Scientist: The target is an archaeal lipoate–protein ligase, with this sequence: MRTITHVYKPKDGKMIRVILALDNGKISKVVFAGDFFIDPPEKIKELENTLNGKGIEEALHLIETLLGEKVNLIGCSIEDFKKALHEAYTKSRA

The starting binder is an antibody Fv: VH: EVQLVESGGGLVQPGGSLRLSCAASGFSISDGEIHWVRQAPGKGLEWVAYINLRIGLIDYADSVKGRFTISADTSKNTAYLQMNSLRAEDTAVYYCARLLFDFGGEDYVGLDYWGQGTLVTVSS VL: DIQMTQSPSSLSASVGDRVTITCRASQDVESYLAWYQQKPGKAPKLLIYSADNLQSGVPSRFSGSGSGTDFTLTISSLQPEDFATYYCQQLSITPYTFGQGTKVEIK

Structure prediction before any mutation:
Amino acid sequence: MRTITHVYKPKDGKMIRVILALDNGKISKVVFAGDFFIDPPEKIKELENTLNGKGIEEALHLIETLLGEKVNLIGCSIEDFKKALHEAYTKSRA
Amino acid sequence: EVQLVESGGGLVQPGGSLRLSCAASGFSISDGEIHWVRQAPGKGLEWVAYINLRIGLIDYADSVKGRFTISADTSKNTAYLQMNSLRAEDTAVYYCARLLFDFGGEDYVGLDYWGQGTLVTVSS
Amino acid sequence: DIQMTQSPSSLSASVGDRVTITCRASQDVESYLAWYQQKPGKAPKLLIYSADNLQSGVPSRFSGSGSGTDFTLTISSLQPEDFATYYCQQLSITPYTFGQGTKVEIK
């Protein structure tokens, strides 16, 4: 298992801190933190739990679907979450 | 004031076991990370393991995986390092240290408080 | 694993000198880098956290700079109590590796 801590700062948004634990290329734990707001607030934990056990391609798709409807994001975008996760993953493979 | 106190070091034969304790005061181990770092005599610092109880993560250096187990007892505010199958190369002073973990604030990237260390000697 | 390489491995300097120690990471560690001072028989002491932030209680003659792969610890005016070994550590990706250390001796 390998743990990566990464901060993504979008140009006009709030930072997103990602703590990513990988086991054999699959997500065993992920935490998104930062100054962004998400409504309903429980959605962030739902996303984190759903990503457990997923590979990166499926995880990026799940971010889009879980945050893409009936969720209000303030300070960041869906694309910001996807970039934050993908950058953390890419660091683990360098 | 933040304080960390290691205990449990000693002399042990190869293949033996020891359990180190890291008693914390001045903060809750549930709110941060406890790291173990060792230093062989005359050598540099080597990261060994960490536990983050808030997010449920544990990780180890490859040199100790499968032999060492980190754990914690939050009711005693104490972290532990169970060391099994000890080898001569495990001889070192073992430090525990804190990394402050803050989800909503600034990153404090550094081990800001250290214990005074406990010596483990693995020798025939 | 990320390799952390410090330069120089040792140096001798006089009181009042400006001392610069470098640390190079084998891959991008962002600002997840800390600097420590260790005196013989003592635990390490945090000097700089998050690459360039001075830890509380550390004299202002110490400073850190850099991001990514190249980092510097500077002592602007070396004092007799600064005789010690200095370590960098990356905290970006486990294992959280240390540099090999830089021993600073006072002439």
């Amino acid at each position: 298992m390998r743990t990566i801590t990464h901060v993504y700062k979008p140009k006009d948004g709030k930072m997103i801190r990602v703590i990513l634990a990988l086991d054999n290329g699959k997500i065993s734990k992920v935490v998104f933190a930062g100054d962004f707001f998400i409504d309903p607030p429980e959605k962030i934990k739902e996303l984190e739990n759903t990503l457990n056990g997923k590979g990166i391609e499926e995880a990026l798709h799940l971010i889009e679907t879980l945050l893409g409807e009936k969720v209000n994001l303030i300070g960041c975008s869906i694309e910001d979450f996807k970039k934050a996760l993908h950058e953390a993953y890419t660091k683990s493979r360098a | 004031e933040v304080q960390l106190v290691e205990s449990g070091g000693g002399l042990v034969q190869p293949g033996g076991s020891l359990r180190l304790s890291c008693a914390a005061s001045g903060f809750s181990i549930s709110d941060g990370e406890i790291h173990w770092v060792r230093q062989a005599p005359g050598k540099g610092l080597e990261w060994v393991a960490y536990i983050n109880l808030r997010i449920g993560l544990i990780d180890y250096a490859d040199s100790v995986k499968g032999r060492f187990t980190i754990s914690a007892d939050t009711s005693k505010n104490t972290a532990y390092l169970q060391m099994n199958s000890l080898r001569a190369e495990d001889t070192a002073v073992y430090y525990c240290a804190r990394l402050l973990f803050d989800f909503g604030g600034e990153d404090y990237v550094g081990l800001d408080y250290w214990g005074q260390g406990t010596l483990v000697t693995v020798s025939s | 694993d990320i390799q952390m390489t410090q330069s120089p491995s040792s140096l001798s300097a006089s009181v009042g000198d400006r001392v610069t120690i470098t640390c190079r990471a084998s891959q991008d560690v962002e600002s997840y880098l800390a600097w420590y001072q260790q005196k013989p028989g003592k635990a390490p002491k945090l000097l700089i956290y998050s690459a360039d932030n001075l830890q509380s209680g550390v004299p202002s003659r110490f400073s850190g700079s850099g991001s990514g792969t190249d980092f510097t610890l500077t002592i602007s005016s070396l004092q007799p109590e600064d005789f010690a070994t200095y370590y960098c550590q990356q905290l970006s990706i486990t294992p959280y590796t240390f540099g090999q250390g830089t021993k600073v001796e006072i002439k």

Where do they meet?

Colleague: Mostly along the target's strands, including Met1 to Val7, Arg17, Ile19, Ala21, Lys29 and Val31, with helical Lys91 alongside. Binder residues carry HC or LC, for heavy or light chain, and are numbered sequentially along each chain; unlabelled residues are the target's. All the structures and binding outcomes here come from computation, not measurement.

Scientist: In CDR-L1, LC Glu30 packs on His6, hydrogen-bonds to it and the Val7 backbone, and forms a salt bridge with Lys91. Does LC E30Q gain or lose affinity?

Colleague: It gains predicted affinity and becomes the baseline. Glutamine gives up the salt bridge and His6 bond, but keeps the backbone bond and packs on both His6 and Val7. A neutral amide may be easier to strip of water here than a carboxylate.

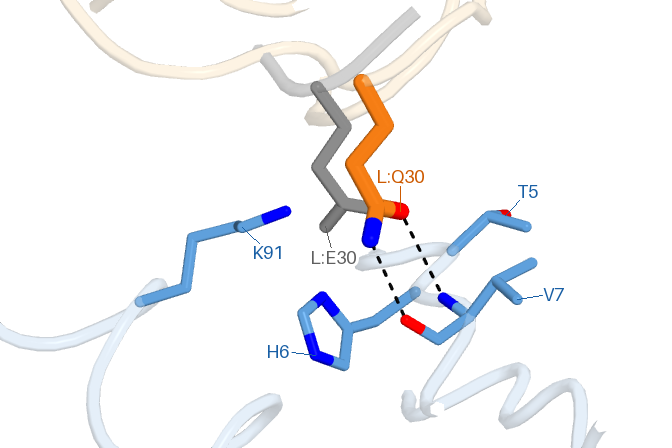
LC E30Q near His6, Val7 and Lys91, with the old side chain gray, the new one orange and target residues blue. In every panel, a dashed line is a polar contact in that particular model; only those that persist from model to model count as bonds in the text.

Scientist: HC Phe103, in CDR-H3, rests against Val31. Judge HC F103Y: does binding drop?

Colleague: No, predicted binding holds steady, and the baseline stays. Tyrosine rests on Val31 too, and its hydroxyl apparently adds nothing useful.

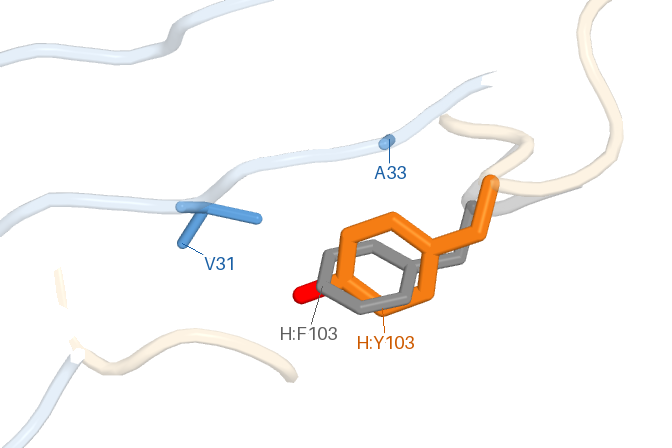
HC F103Y near Val31 and Ala33.

Scientist: LC Gln30 packs on His6 and Val7 and bonds to the Val7 backbone. Might LC Q30L bind more poorly?

Colleague: Yes, far poorer binding is expected. The model finds no reliable pose, so there are no contacts to interpret. Leucine's side chain cannot hydrogen-bond, which may be the problem.

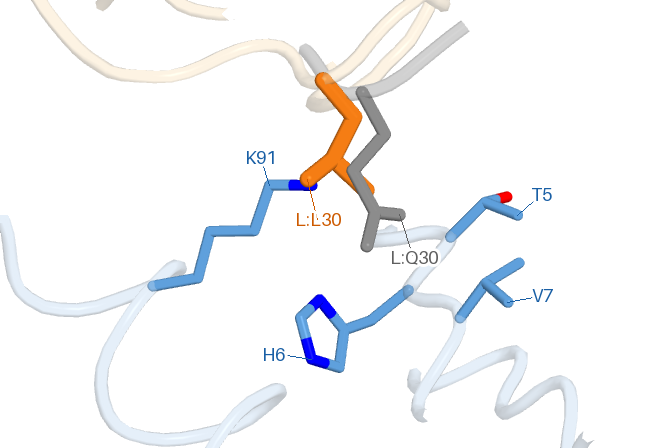
LC Q30L near His6, Val7 and Lys91.

Scientist: LC Thr94, in CDR-L3, bonds to the Thr3 backbone through both its own backbone and its side chain. Say what LC T94V does to the interaction.

Colleague: It loosens the modelled interaction greatly. Valine keeps the backbone pairing and packs on Thr3, but the side-chain bond goes, as do the HC Tyr50 bond to Thr3 and the LC Asp1 salt bridge with Arg2. The two residues are similar in shape, so the hydroxyl probably matters.

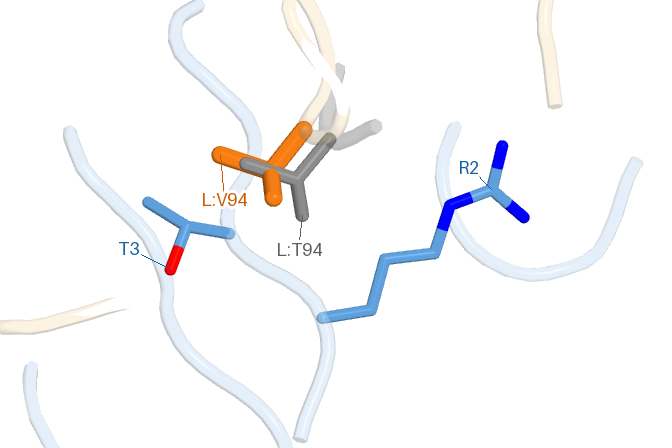
LC T94V near Arg2 and Thr3.

Scientist: HC Leu57, in CDR-H2, lies against Ala21 and Lys29. Would HC L57F bind weaker than the baseline, or stronger?

Colleague: Probably neither; the predictions are roughly equal. The ring also reaches Thr3, Ile19 and Val31, while HC Tyr50 loses its bond to Thr3. Broader contact need not mean a better design.

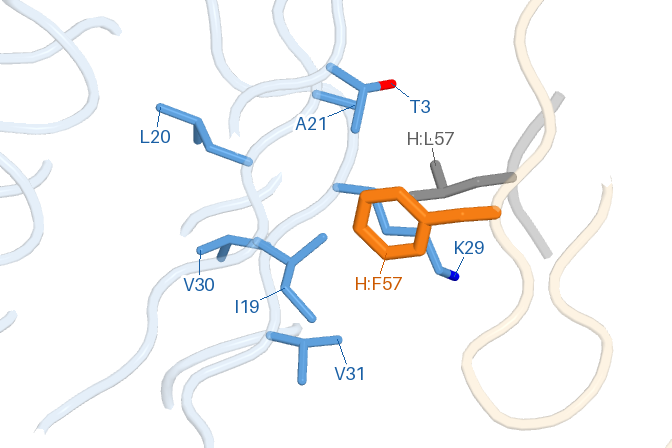
HC L57F near Thr3, Ile19, Ala21, Lys29 and Val31.

Scientist: In the same loop, HC Ile55 packs on Ile19 and Val31, and its backbone bonds to Lys29. Does HC I55M reduce affinity?

Colleague: Yes, predicted affinity decreases. Methionine covers the same hydrophobic pair, but the Lys29 bond disappears. Stiffer, branched isoleucine may hold the loop in a better position.

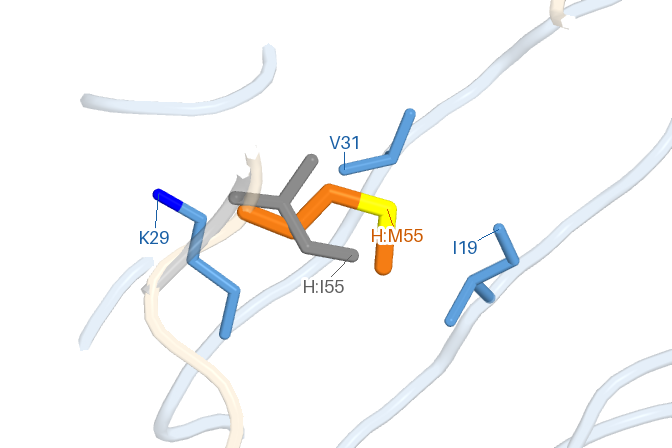
HC I55M near Ile19, Lys29 and Val31.

Scientist: Back to HC Phe103, against Val31. Is HC F103L a gain or a loss?

Colleague: A predicted gain, and it joins LC E30Q in the baseline. Leucine packs on Ala33 instead, its backbone bonds to Arg17, and HC Asp107 gains packing on Arg17. A smaller side chain may let the loop settle better than either aromatic ring does.

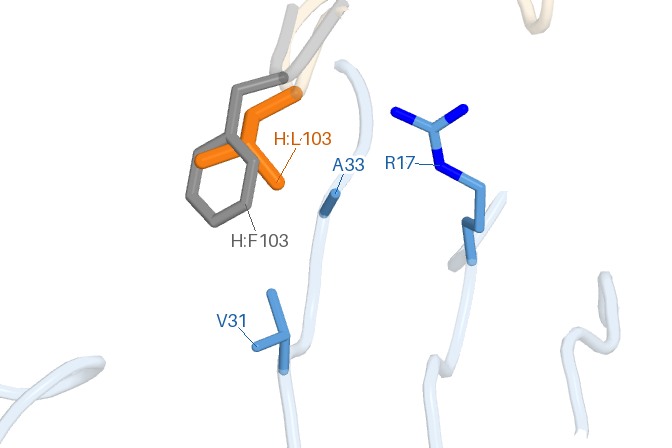
HC F103L near Arg17, Val31 and Ala33.

Scientist: HC Asp107, in CDR-H3, has that packing plus a salt bridge with Arg17. Judge HC D107L: does binding drop?

Colleague: Yes, it drops sharply in the prediction. Leucine still lies against Arg17 but cannot pair with its charge, suggesting that the salt bridge is the valuable part.

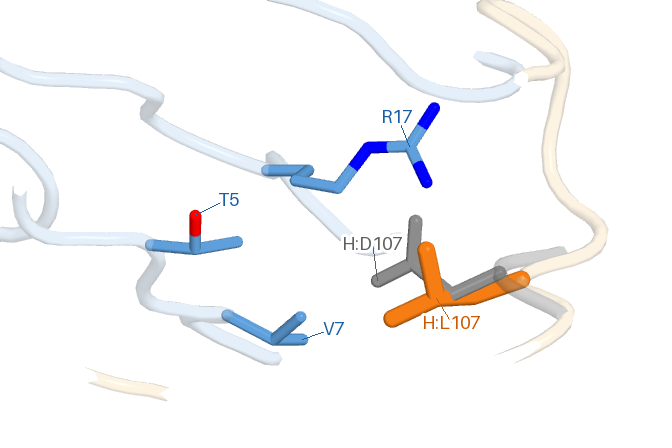
HC D107L near Thr5, Val7 and Arg17.

Scientist: HC Tyr50, in CDR-H2, hydrogen-bonds to Thr3. Might HC Y50K be expected to bind more poorly?

Colleague: No, it is predicted to bind better, and it enters the baseline. Lysine only grazes Thr3, and HC Lys65 loses a bond to the Met1 backbone, so the contacts don't explain the gain.

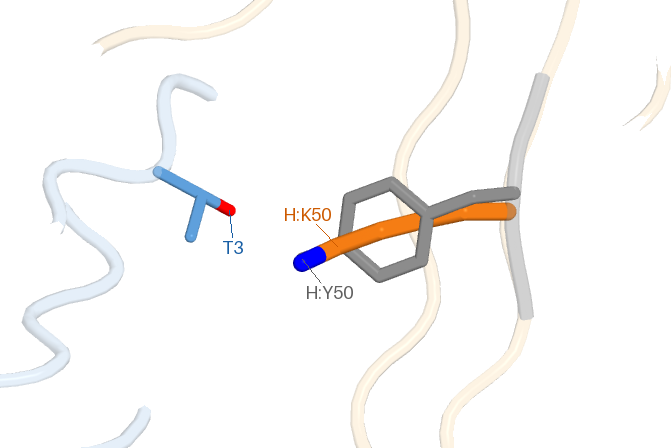
HC Y50K near Thr3.

Scientist: HC Gly105, in CDR-H3, just brushes Arg17 and Asp35. What does HC G105D do to the interaction?

Colleague: Nothing notable; the modelled interaction holds, and the baseline stays. The aspartate sits against Asp35, like charge beside like, while the backbones of HC Gly104 and HC Glu106 gain bonds to Arg17. These effects may cancel.

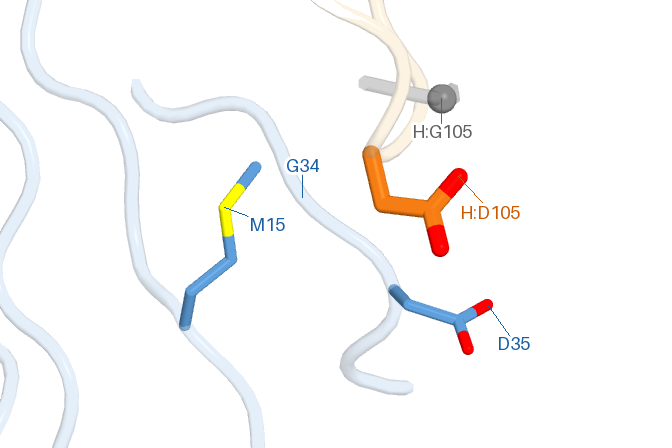
HC G105D near Met15, Gly34 and Asp35.

Scientist: HC Leu57 now makes only glancing contact with Met1, Thr3, Ile19, Ala21 and Lys29. Would HC L57I bind weaker or stronger?

Colleague: About equally, by prediction. Isoleucine packs on Thr3, Ala21 and Lys29, and HC Leu103 picks up Val31. As with phenylalanine, extra packing brings no clear benefit.

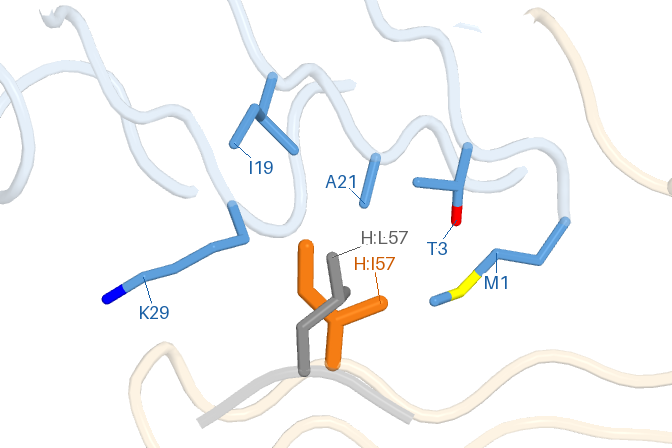
HC L57I near Thr3, Ala21 and Lys29.

Scientist: HC Val109, in CDR-H3, has no consistent contact with the target. Does HC V109T reduce affinity?

Colleague: No, computed affinity seems steady. Threonine makes no lasting contact either, which probably explains the tolerance, although LC Gln30 loses its packing on Val7.

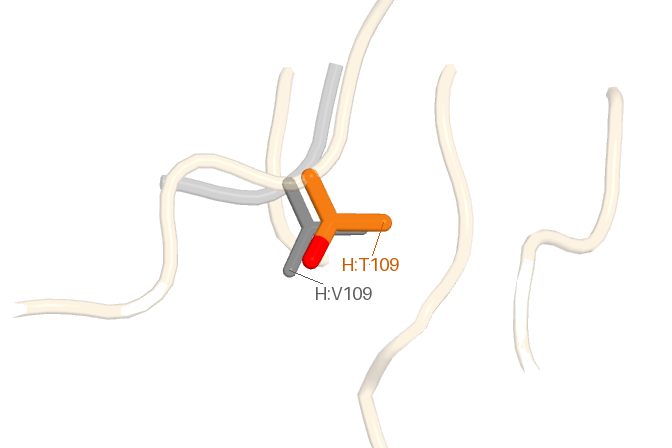
HC V109T, with no target residue near enough to be drawn.

Scientist: LC Ile93, in CDR-L3, packs against Arg2, Ile4 and Lys91. Does LC I93E gain or lose affinity relative to the baseline?

Colleague: It loses predicted affinity. Glutamate keeps only the Ile4 contact and forms no salt bridge with either positive neighbour. Arginine and lysine have long hydrocarbon stems, and those may be what isoleucine uses.

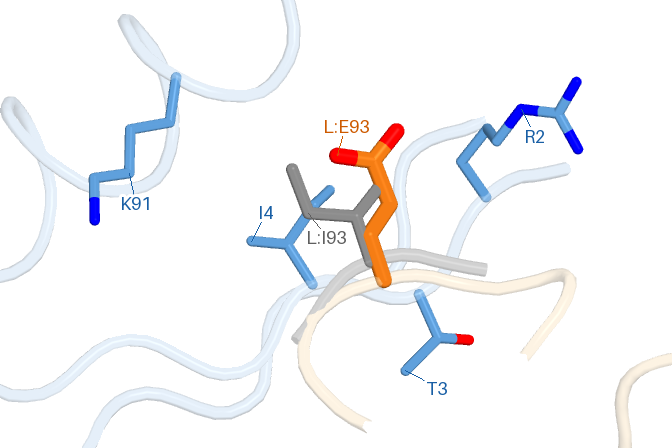
LC I93E near Arg2, Ile4 and Lys91.

Scientist: Take HC Asp107 again, paired with Arg17. Judge HC D107R: does binding drop?

Colleague: Yes, predicted binding drops. The new arginine hardly reaches Thr5 or Arg17. HC Asp102 loses its backbone bond to Arg17, and LC Gln30 and LC Tyr32 lose their packing on Val7. Like leucine, arginine lacks the negative charge that Arg17 seems to need.

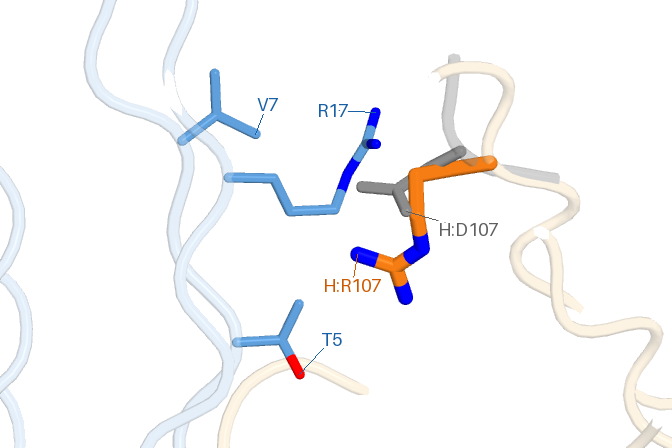
HC D107R near Thr5, Val7 and Arg17.

Scientist: HC Gly105 still only skims Arg17 and Asp35. Might HC G105E bind more poorly?

Colleague: No, similar binding is expected. Glutamate lies against the like-charged Asp35, and the HC Glu106 backbone gains a bond to Arg17. The loop seems able to accommodate either acid without profiting.

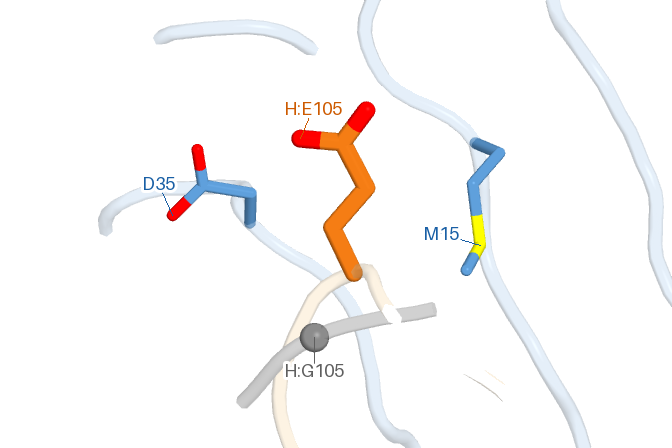
HC G105E near Met15 and Asp35.

Scientist: HC Leu57 retains its light contacts, Ala21 and Lys29 among them. Say what HC L57V does to the interaction.

Colleague: Little changes in predicted strength. Valine packs on Lys29, HC Lys50 on Thr3 and HC Leu103 on Val31, while HC Ile55 loses its Lys29 bond. This position appears to accept hydrophobic side chains of quite different sizes.

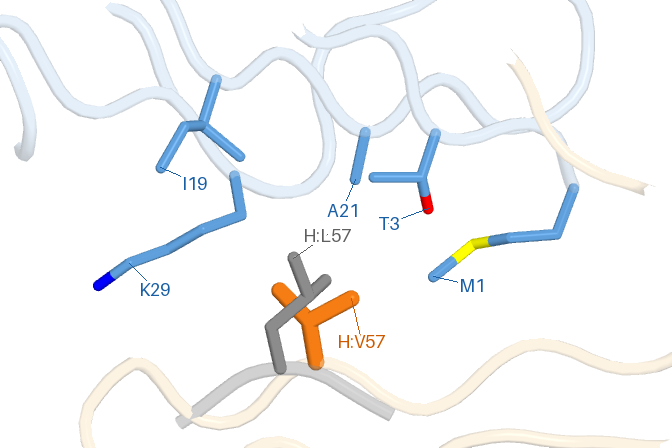
HC L57V near Thr3, Ala21 and Lys29.

Scientist: Next door, HC Ile58 scarcely contacts Met1. Would HC I58V bind weaker or stronger?

Colleague: Probably neither; the predictions are about level. Valine is just as marginal, so the missing carbon likely matters little. Elsewhere, HC Lys65 regains its Met1 bond and LC Gln30 loses packing on His6.

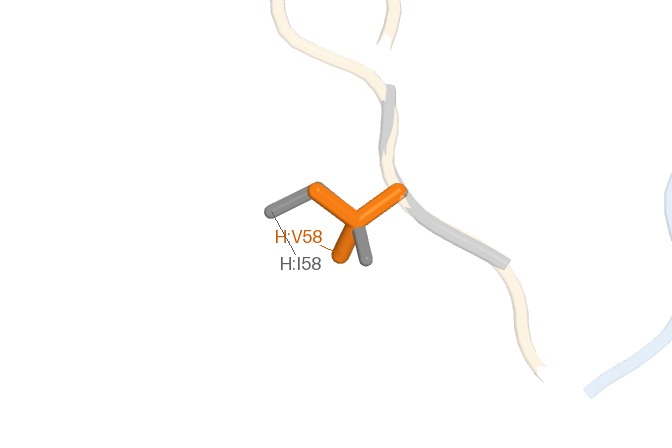
HC I58V, with no target residue near enough to be drawn.

Scientist: In the baseline, LC Gln30 packs on His6 and Val7 and bonds to His6 and the Val7 backbone. Does LC Q30P reduce affinity?

Colleague: Yes, predicted affinity falls steeply. Proline loses all those contacts and merely brushes Lys91. It may distort the loop, but it also shares leucine's lack of a side chain that can hydrogen-bond, whereas glutamate and glutamine both bond to Val7.

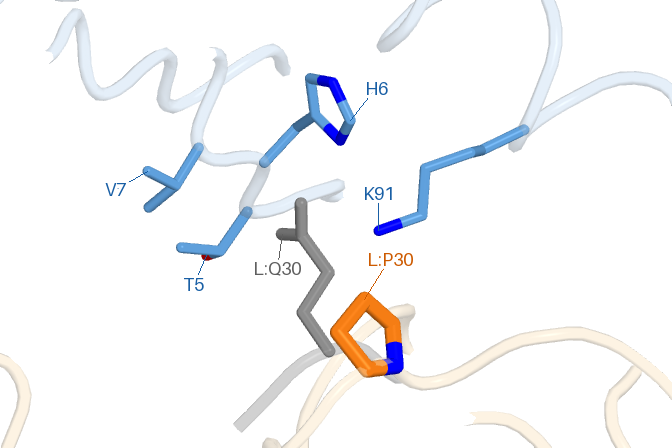
LC Q30P near His6, Val7 and Lys91.

Scientist: Which design comes out best overall?

Colleague: The one combining LC E30Q with HC Y50K/F103L. It has a confidently modelled interface and is predicted to bind far better than the starting Fv. Its sequence is: VH: EVQLVESGGGLVQPGGSLRLSCAASGFSISDGEIHWVRQAPGKGLEWVAKINLRIGLIDYADSVKGRFTISADTSKNTAYLQMNSLRAEDTAVYYCARLLFDLGGEDYVGLDYWGQGTLVTVSS VL: DIQMTQSPSSLSASVGDRVTITCRASQDVQSYLAWYQQKPGKAPKLLIYSADNLQSGVPSRFSGSGSGTDFTLTISSLQPEDFATYYCQQLSITPYTFGQGTKVEIK

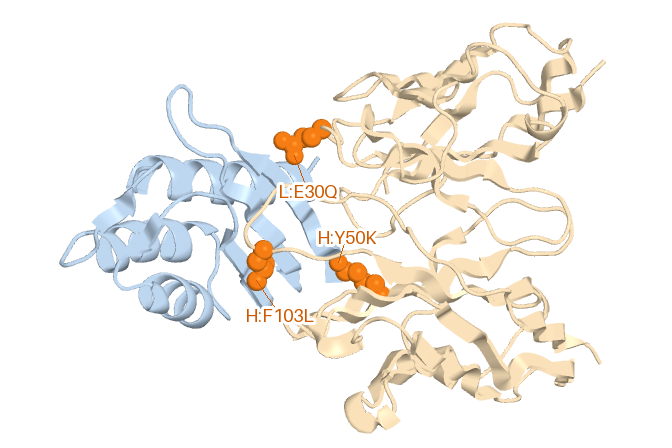
The whole final complex, with the target pale blue, the binder pale orange and side chains that differ from the start as orange spheres.

Scientist: So what does this target want from a binder?

Colleague: The predictions favor hydrogen bonds along its first strand. LC Ser92 and LC Thr94 pair backbone to backbone with Thr5 and Thr3, and HC Asp59 also bonds to Thr3. LC 94 does better with a hydroxyl, and LC 30 with a neutral amide that reaches the Val7 backbone.

They also favor aliphatic packing: isoleucine at LC 93 against Arg2, Ile4 and Lys91, isoleucine at HC 55 on Ile19 and Val31, and leucine over an aromatic at HC 103, beside Ala33. Arg17 calls for an acid at HC 107. Lysine is preferred to tyrosine at HC 50, for unclear reasons, while HC 57, 58, 105 and 109 tolerate the mutations tried without improving.

On these predictions, avoid swapping the polar side chains at LC 30, LC 94 or HC 107 for hydrophobic ones, reversing the charge at HC 107, or putting methionine at HC 55. And avoid an acid at LC 93, however inviting its positive neighbours look.